# Mutating an antibody Fv against a BON domain-containing protein

The surface covered by this antibody combined a helical face, bearing both hydrophobic and charged side chains, with an adjoining loop whose backbone was open to hydrogen bonding. It belonged to a BON domain-containing protein from the Terrabacteria group.

Target sequence: MNTRPSQQPPGHYELRIEGHLSEHWSTWFDGLTLTHADDGTTILRGPVTDQAQLHGLIARIRDLGATLLSVNVSDADS

Starting Fv: VH: QITLKESGPTLVKPTQTLTLTCTVSGFSLDDIVLHWIRQPPGKALEWLGVIRPVLGNAYNAAFMSRLTITKDNSKNQVVLTMNNMDPVDTATYYCARFNSYNPDGYYWGQGTLVTVSS VL: DIQMTQSPSSLSASVGDRVTITCKASQDIPFDLAWYQQKPGKAPKLLIYDASNRATGVPDRFSGSGYGTDFTFTISSLQPEDIATYFCQQFINNPNTFGQGTKLEIK

Predicted starting complex, target first:
């Protein structure tokens, strides 16, 4: 898995974290959609408009003490 | 101003249980994400675990069978308990907080050296 | 687990020299990397956060760069008080992992 350089936003992103994070946390993560996968991970999906927003999202994951498993630019049809 | 201070015994015998406390000043434990990290003499830092209100605690797999992190809100303390200590567990133990919203939010305690020997 | 490979393990340089230390992550960690200075008997002192931002009060001679897996820490003009061990830390995954350190000496 590779992340795009931060100078590349905007784009549609998927951030996968280990653990369950319920849907009401969506506001905490700038309105990104949260999906709980069967493997026990949570996937945050949505548009990221600039590098500052991407930095903020990753920082919020760190502030929870969470593990970020992957960061991908996602296809909107997925 | 947030401060962190580790306290506990400086000498522990092999097989004994280590209990260390991290006293937190200037911040409520209700929301705290707090890490325990150790450094064996002359070696790299090793992450032990984290207490987290939302996701539940996480522990380094190498230590999780004998490691517990708890908190006592009434005393503003986070407690590290490590069972079955061995001489290889000799290290300086730190509590730390890595708040990324503010660069002044990275706080380390001063550390406490724990020696494990007969 | 993410391994942080730091080089060199030790370095001897003169006052005024430019010093460069690297950390390489075994997988992508975007910018979620910090650099610390540690003097004997003391806790680590944060120098650089988010790969490239100087912490409050850190002199301008300290800088960091990198994104993804390859990160560089630089002291532009070495001073006598910079004798210390320097570490990187990644925060993207638990367990957090650290570089093994670079002992910096003044010749």
């Amino acid at each position: 898995m590779n992340t795009r350089p931060s100078q590349q936003p905007p784009g549609h992103y998927e951030l996968r974290i280990e653990g369950h994070l319920s849907e009401h946390w969506s506001t905490w993560f700038d309105g990104l959609t949260l999906t709980h996968a069967d493997d026990g991970t949570t996937i945050l999906r949505g548009p990221v408009t600039d590098q500052a927003q991407l930095h903020g999202l990753i920082a919020r994951i760190r502030d929870l003490g969470a593990t970020l498993l992957s960061v991908n630019v996602s296809d909107a049809d997925s | 101003q947030i401060t962190l201070k580790e306290s506990g015994p400086t000498l522990v015998k092999p097989t004994q249980t280590l209990t260390l406390t991290c006293t937190v000043s200037g911040f409520s434990l209700d929301d705290i994400v707090l890490h325990w990290i150790r450094q064996p003499p002359g070696k790299a830092l090793e992450w032990l675990g984290v207490i987290r209100p939302v996701l539940g605690n996480a522990y380094n797999a190498a230590f999780m069978s004998r490691l517990t992190i708890t908190k006592d809100n009434s005393k503003n303390q986070v407690v590290l308990t490590m069972n079955n200590m061995d001489p290889v567990d000799t290290a300086t133990y730190y509590c730390a907080r890595f708040n990324s919203y503010n660069p002044d939010g990275y706080y380390w305690g001063q550390g406490t050296l724990v020696t494990v020997s007969s | 687990d993410i391994q942080m490979t730091q080089s060199p393990s030790s370095l001897s340089a003169s006052v005024g020299d430019r010093v460069t230390i690297t950390c390489k992550a075994s997988q992508d960690i975007p910018f979620d990397l910090a650099w610390y200075q540690q003097k004997p008997g003391k806790a680590p002192k944060l120098l650089i956060y988010d790969a490239s931002n100087r912490a409050t009060g850190v002199p301008d001679r300290f800088s960091g760069s990198g994104y993804g897996t390859d990160f560089t820490f630089t002291i532009s003009s070495l001073q006598p008080e910079d004798i210390a061990t320097y570490f990187c830390q990644q925060f993207i995954n638990n367990p957090n992992t650290f570089g093994q350190g670079t002992k910096l000496e003044i010749k």

All structures and binding changes were computed rather than measured, and reflect how a structure prediction model judged each interface. Antibody residues are marked HC (heavy chain) or LC (light chain) and numbered sequentially along each chain. Unmarked residues belong to the target.

## HC Tyr106Gln and LC Asp28Glu

HC Tyr106 grazed Arg62, while LC Asp28 had no steady partner. When both mutations were introduced, the predicted complex was weaker than the starting one. The mutant could not be placed reliably, and such sparse contacts did not explain the loss.

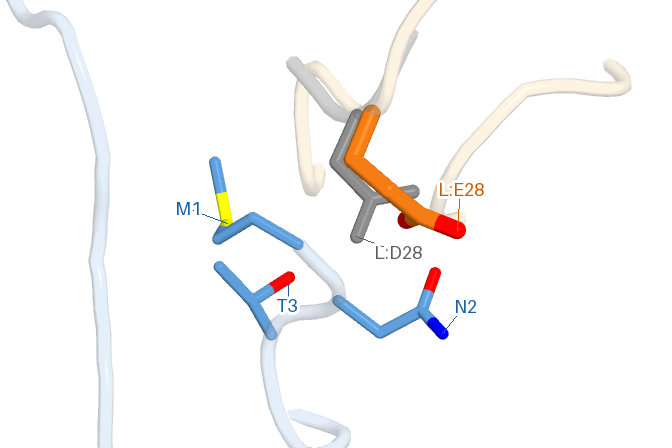
LC Asp28Glu overlaid on the earlier pose near Met1, Asn2 and Thr3, with the old side chain gray, the new orange and target residues blue. Each close-up shows one of several predicted models, with close polar atoms joined by dashes; the discussion ignores those that don't recur across predictions.

## HC Ser100Ile

HC Ser100 hydrogen-bonded to Asp63 and the backbone of Ala59. With isoleucine, predicted affinity declined from the running best. No clear pose emerged, plausibly because a branched hydrocarbon cannot replace a hydroxyl's hydrogen bonds.

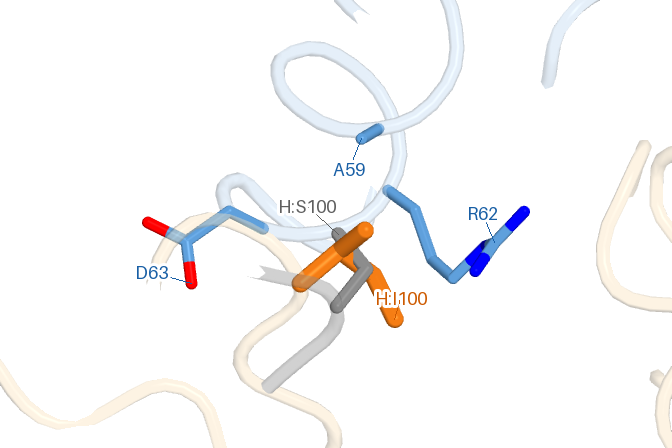
HC Ser100Ile beside Ala59, Arg62 and Asp63.

## LC Phe91Leu

LC Phe91 lay against the helical residue Arg62. With leucine, the antibody's modelled hold tightened, and this mutant became the running best. Leucine kept the same contact, so the smaller side chain may simply have fitted better.

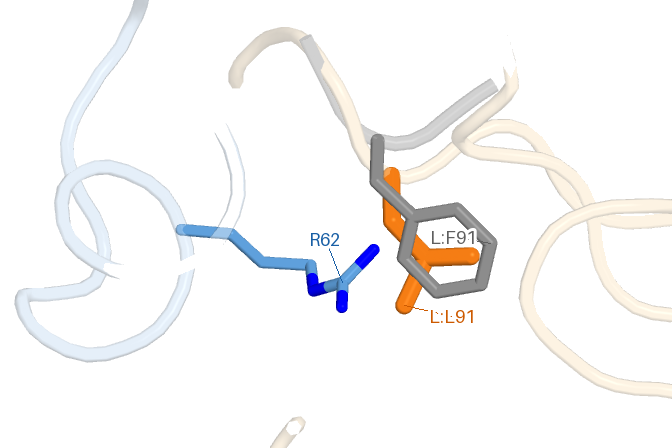
LC Phe91Leu beside Arg62.

## LC Ile92Glu and LC Asn94Tyr

LC Ile92 rested on Leu68, their backbones hydrogen-bonded, while LC Asn94 bonded to Gly65 and Thr67. The double mutant's predicted grip was far looser than before. Its placement was uncertain, and either mutation could have disturbed the pairing with the target loop.

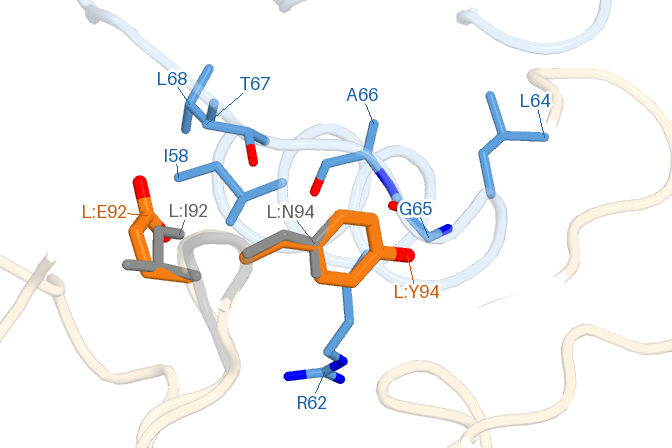
LC Ile92Glu and LC Asn94Tyr overlaid on the earlier pose near Gly65, Thr67 and Leu68.

## HC Phe98Ser

HC Phe98 only brushed Arg62 and Asp63. Introducing serine severely impaired predicted binding and left no dependable pose. Those light contacts hardly explained so large a loss, though the ring may have supported the shape of CDR-H3.

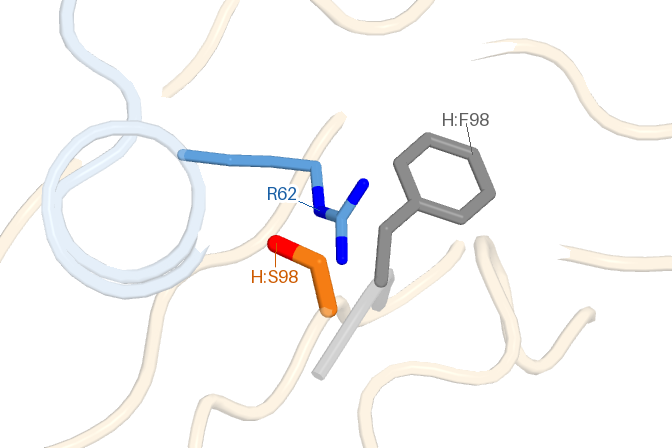
HC Phe98Ser superimposed on the earlier pose beside Arg62.

## LC Leu91Gln

LC Leu91 sat against Arg62. When glutamine replaced it, the modelled complex was weaker. Glutamine still touched Arg62, and contacts appeared elsewhere: LC Phe31 with Leu54, LC Asp32 with Ile58, and LC Tyr67 with the Gln7 backbone. The cost of enclosing a polar amide may have outweighed them.

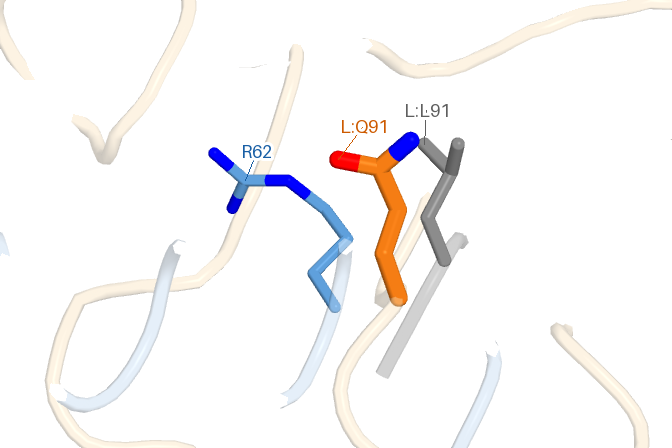
LC Leu91Gln next to Arg62.

## HC Tyr106Phe and LC Asn93Asp

HC Tyr106 skimmed Arg62, while LC Asn93 touched Thr67 and hydrogen-bonded to the Leu68 backbone. Together, the mutations brought a steep decline in predicted affinity from the running best. The pose was unresolved, and the lost hydroxyl, the new negative charge or both could have been responsible.

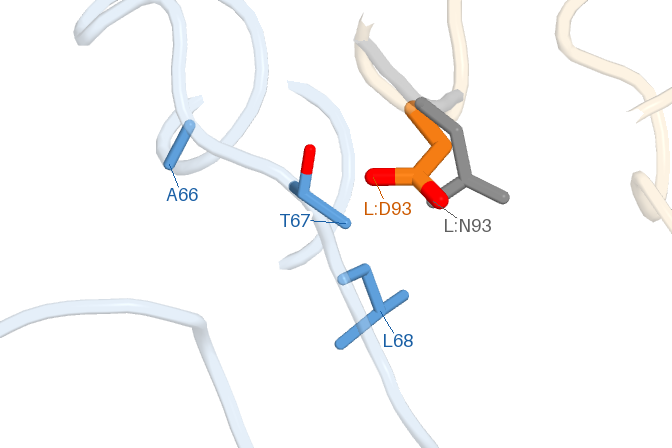
LC Asn93Asp overlaid on the earlier pose near Ala66, Thr67 and Leu68.

## LC Leu91Tyr

Tyrosine replaced LC Leu91, the neighbor of Arg62. The predicted hold loosened greatly, with no settled binding geometry. Since leucine also outranked phenylalanine and glutamine, this site seemed to prefer modest size and no polar group.

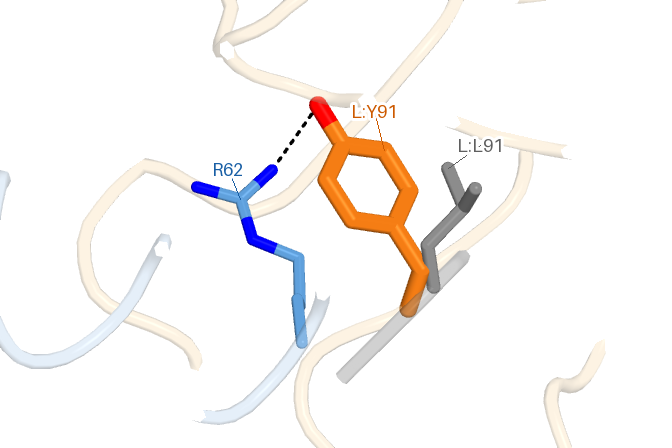
LC Leu91Tyr alongside Arg62.

## LC Ile92Phe

LC Ile92 met Leu68 through both packing and a backbone hydrogen bond. The phenylalanine mutant's computed grip was looser than before. Its pose remained uncertain, but a rigid ring may have been too bulky to let the backbones meet.

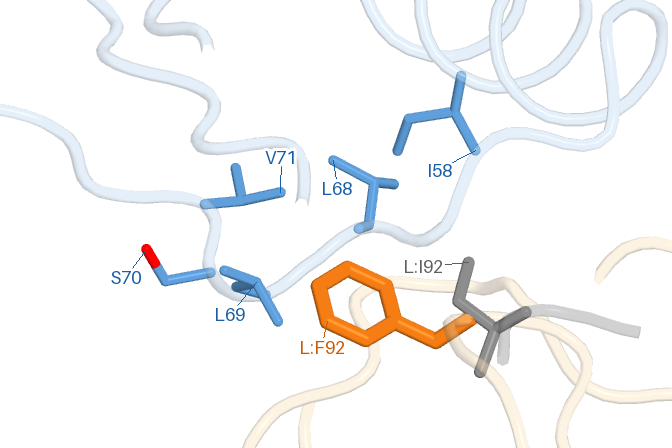
LC Ile92Phe near Ile58, Leu68 and Val71.

## HC Leu55Trp and LC Asp32Leu

HC Leu55 nestled against Leu21 and Ala66, and LC Asp32 formed a salt bridge with Arg62. Introduced together, these mutations sharply impaired predicted binding. No trustworthy pose resulted. Leucine cannot form that salt bridge and tryptophan may have crowded its site, but their effects were not separated.

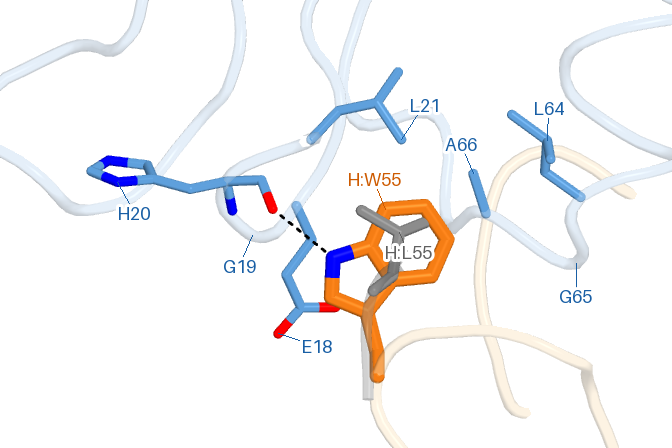
HC Leu55Trp near His20, Leu21 and Ala66.

## LC Asn94Tyr

LC Asn94 bonded through its side chain to the Gly65 backbone, and through its own backbone to Thr67. When tyrosine was introduced alone, the predicted complex was far weaker. No convincing pose remained, suggesting that a large ring could not stand in for the compact amide.

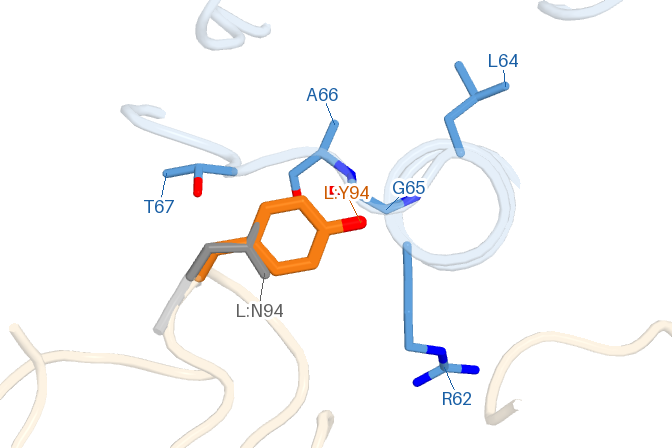
LC Asn94Tyr superimposed on the earlier pose near Gly65, Ala66 and Thr67.

## HC Pro103Tyr and LC Asn93Arg

HC Pro103 had no consistent target contact, whereas LC Asn93 engaged Thr67 and the Leu68 backbone. Predicted affinity improved over the running best, and both mutations were carried forward. LC Arg93 lay along Thr67 and Leu69 and hydrogen-bonded to the Leu69 backbone, while HC Tyr103 found no steady partner. Arginine's reach offered a possible explanation, although neither mutation was tested alone.

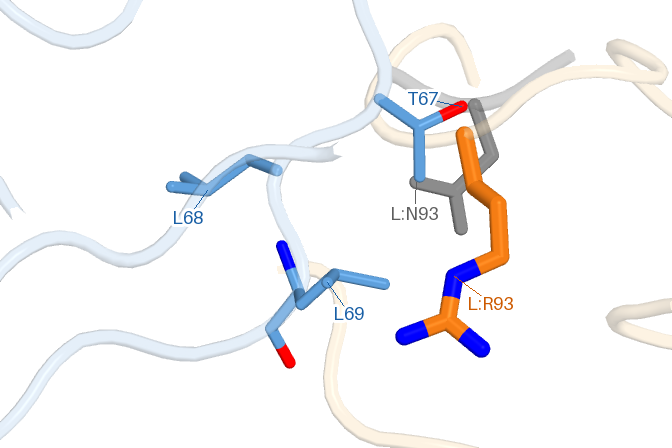
LC Asn93Arg beside Thr67, Leu68 and Leu69.

## HC Val33Trp and LC Phe31Gln

HC Val33 touched Leu64, and LC Phe31 covered His55 and Ile58. With both mutations, the modelled hold loosened markedly, and the antibody's position became unclear. Crowding by tryptophan or loss of the phenyl ring could have spoiled packing on the helix.

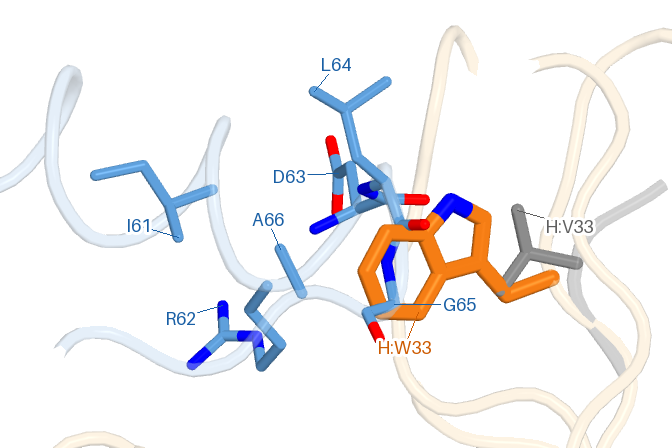
HC Val33Trp overlaid on the earlier pose near Asp63, Leu64 and Gly65.

## LC Ile92Leu and LC Asn94Leu

LC Ile92 and LC Asn94 held the loop at Gly65, Thr67 and Leu68. The double leucine mutant's predicted grip was much looser than before, without a reliable pose. Losing the amide's hydrogen bond would fit the earlier tyrosine result, though the reshaped side chain at LC 92 may also have mattered.

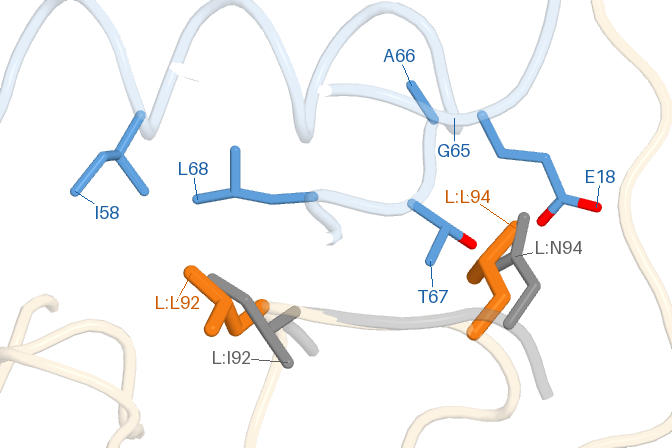
LC Ile92Leu and LC Asn94Leu near Gly65, Thr67 and Leu68.

## LC Pro30Leu

LC Pro30 had touched Ile58 at the start but made no steady contact in the running best. Introducing leucine improved predicted binding, and the mutation was kept. Leucine reached Ile58, probably burying more hydrophobic surface than the short proline ring could.

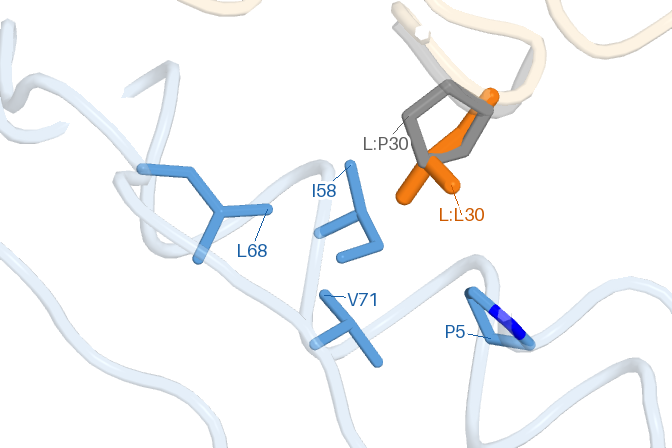
LC Pro30Leu near Pro5, Ile58, Leu68 and Val71.

## HC Asn99Gly and HC Tyr101Lys

HC Asn99 leaned on Asp63, while HC Tyr101 touched Trp28 and Arg60 and bonded through its backbone to Asp63. When both were replaced, the predicted complex was tighter, giving a new running best. HC Gly99 scarcely reached Asp63 and HC Lys101 had no steady partner, but HC Arg97 gained a salt bridge to Asp63. The pair may have let CDR-H3 rearrange, trading packing for a charge interaction.

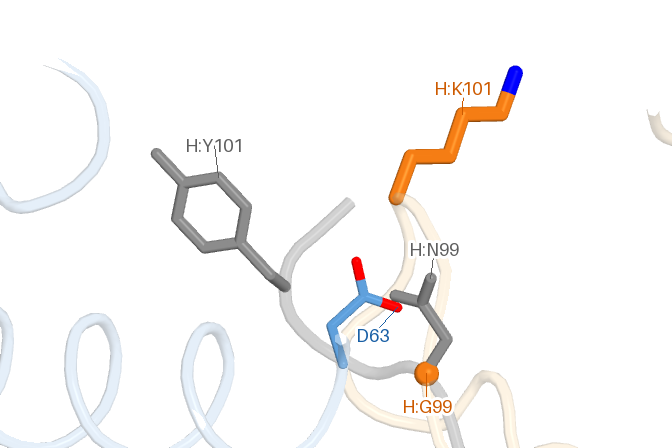
HC Asn99Gly and HC Tyr101Lys near Asp63, with the earlier antibody overlaid on the new pose.

## HC Tyr103His

HC Tyr103 now lightly touched Arg62. With histidine, predicted affinity showed no real departure from the running best, so tyrosine stayed. Histidine met His55 and Ala59, and LC Tyr67 bonded to the Gln7 backbone, but these added contacts brought no evident benefit.

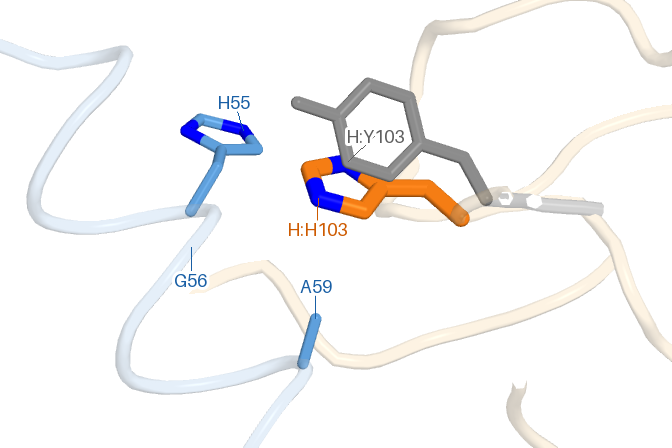
HC Tyr103His near His55, Gly56 and Ala59.

## The final design and what the predictions favored

The overall best carried HC Asn99Gly, HC Tyr101Lys, HC Pro103Tyr, LC Pro30Leu, LC Phe91Leu and LC Asn93Arg. Its interface was confidently modelled, and its predicted binding ranked far above that of the starting Fv.

Final Fv: VH: QITLKESGPTLVKPTQTLTLTCTVSGFSLDDIVLHWIRQPPGKALEWLGVIRPVLGNAYNAAFMSRLTITKDNSKNQVVLTMNNMDPVDTATYYCARFGSKNYDGYYWGQGTLVTVSS VL: DIQMTQSPSSLSASVGDRVTITCKASQDILFDLAWYQQKPGKAPKLLIYDASNRATGVPDRFSGSGYGTDFTFTISSLQPEDIATYFCQQLIRNPNTFGQGTKLEIK

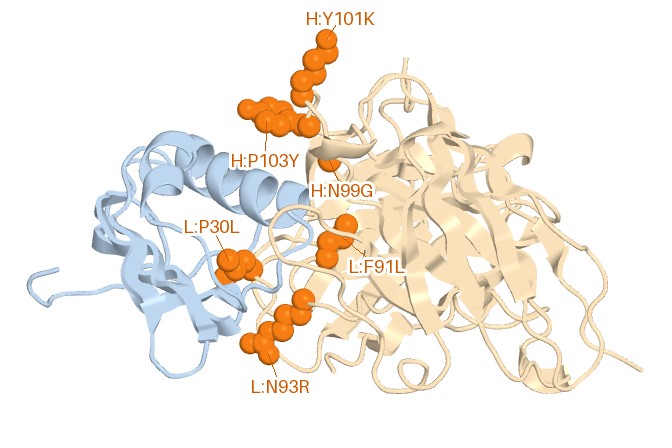
The final complex, with the target pale blue, the antibody pale orange and side chains that differ from the start as orange spheres.

On the helix, the predictions favored surrounding Arg62 with acidic partners (LC Asp32 and LC Asp50), aromatic rings (HC Phe98 and HC Tyr106) and a medium-sized aliphatic side chain (LC Leu91). Asp63 paired with the basic HC Arg97, while hydrophobic LC Leu30 and LC Phe31 covered Ile58, and the small HC Val33 met Leu64.

Along the loop and adjoining strand, they favored hydrogen bonds to the target backbone: HC Arg52 and LC Asn94 to Gly65, LC Ile92 to Leu68, and the long LC Arg93 to Leu69.

The predictions argued against aromatic or polar residues at LC 91, large rings at LC 92 and LC 94, a small polar residue at HC 98 and a branched hydrophobe at HC 100. Tryptophan at HC 33 or HC 55 and loss of the LC Asp32 charge also looked risky, although each was tried only alongside another mutation.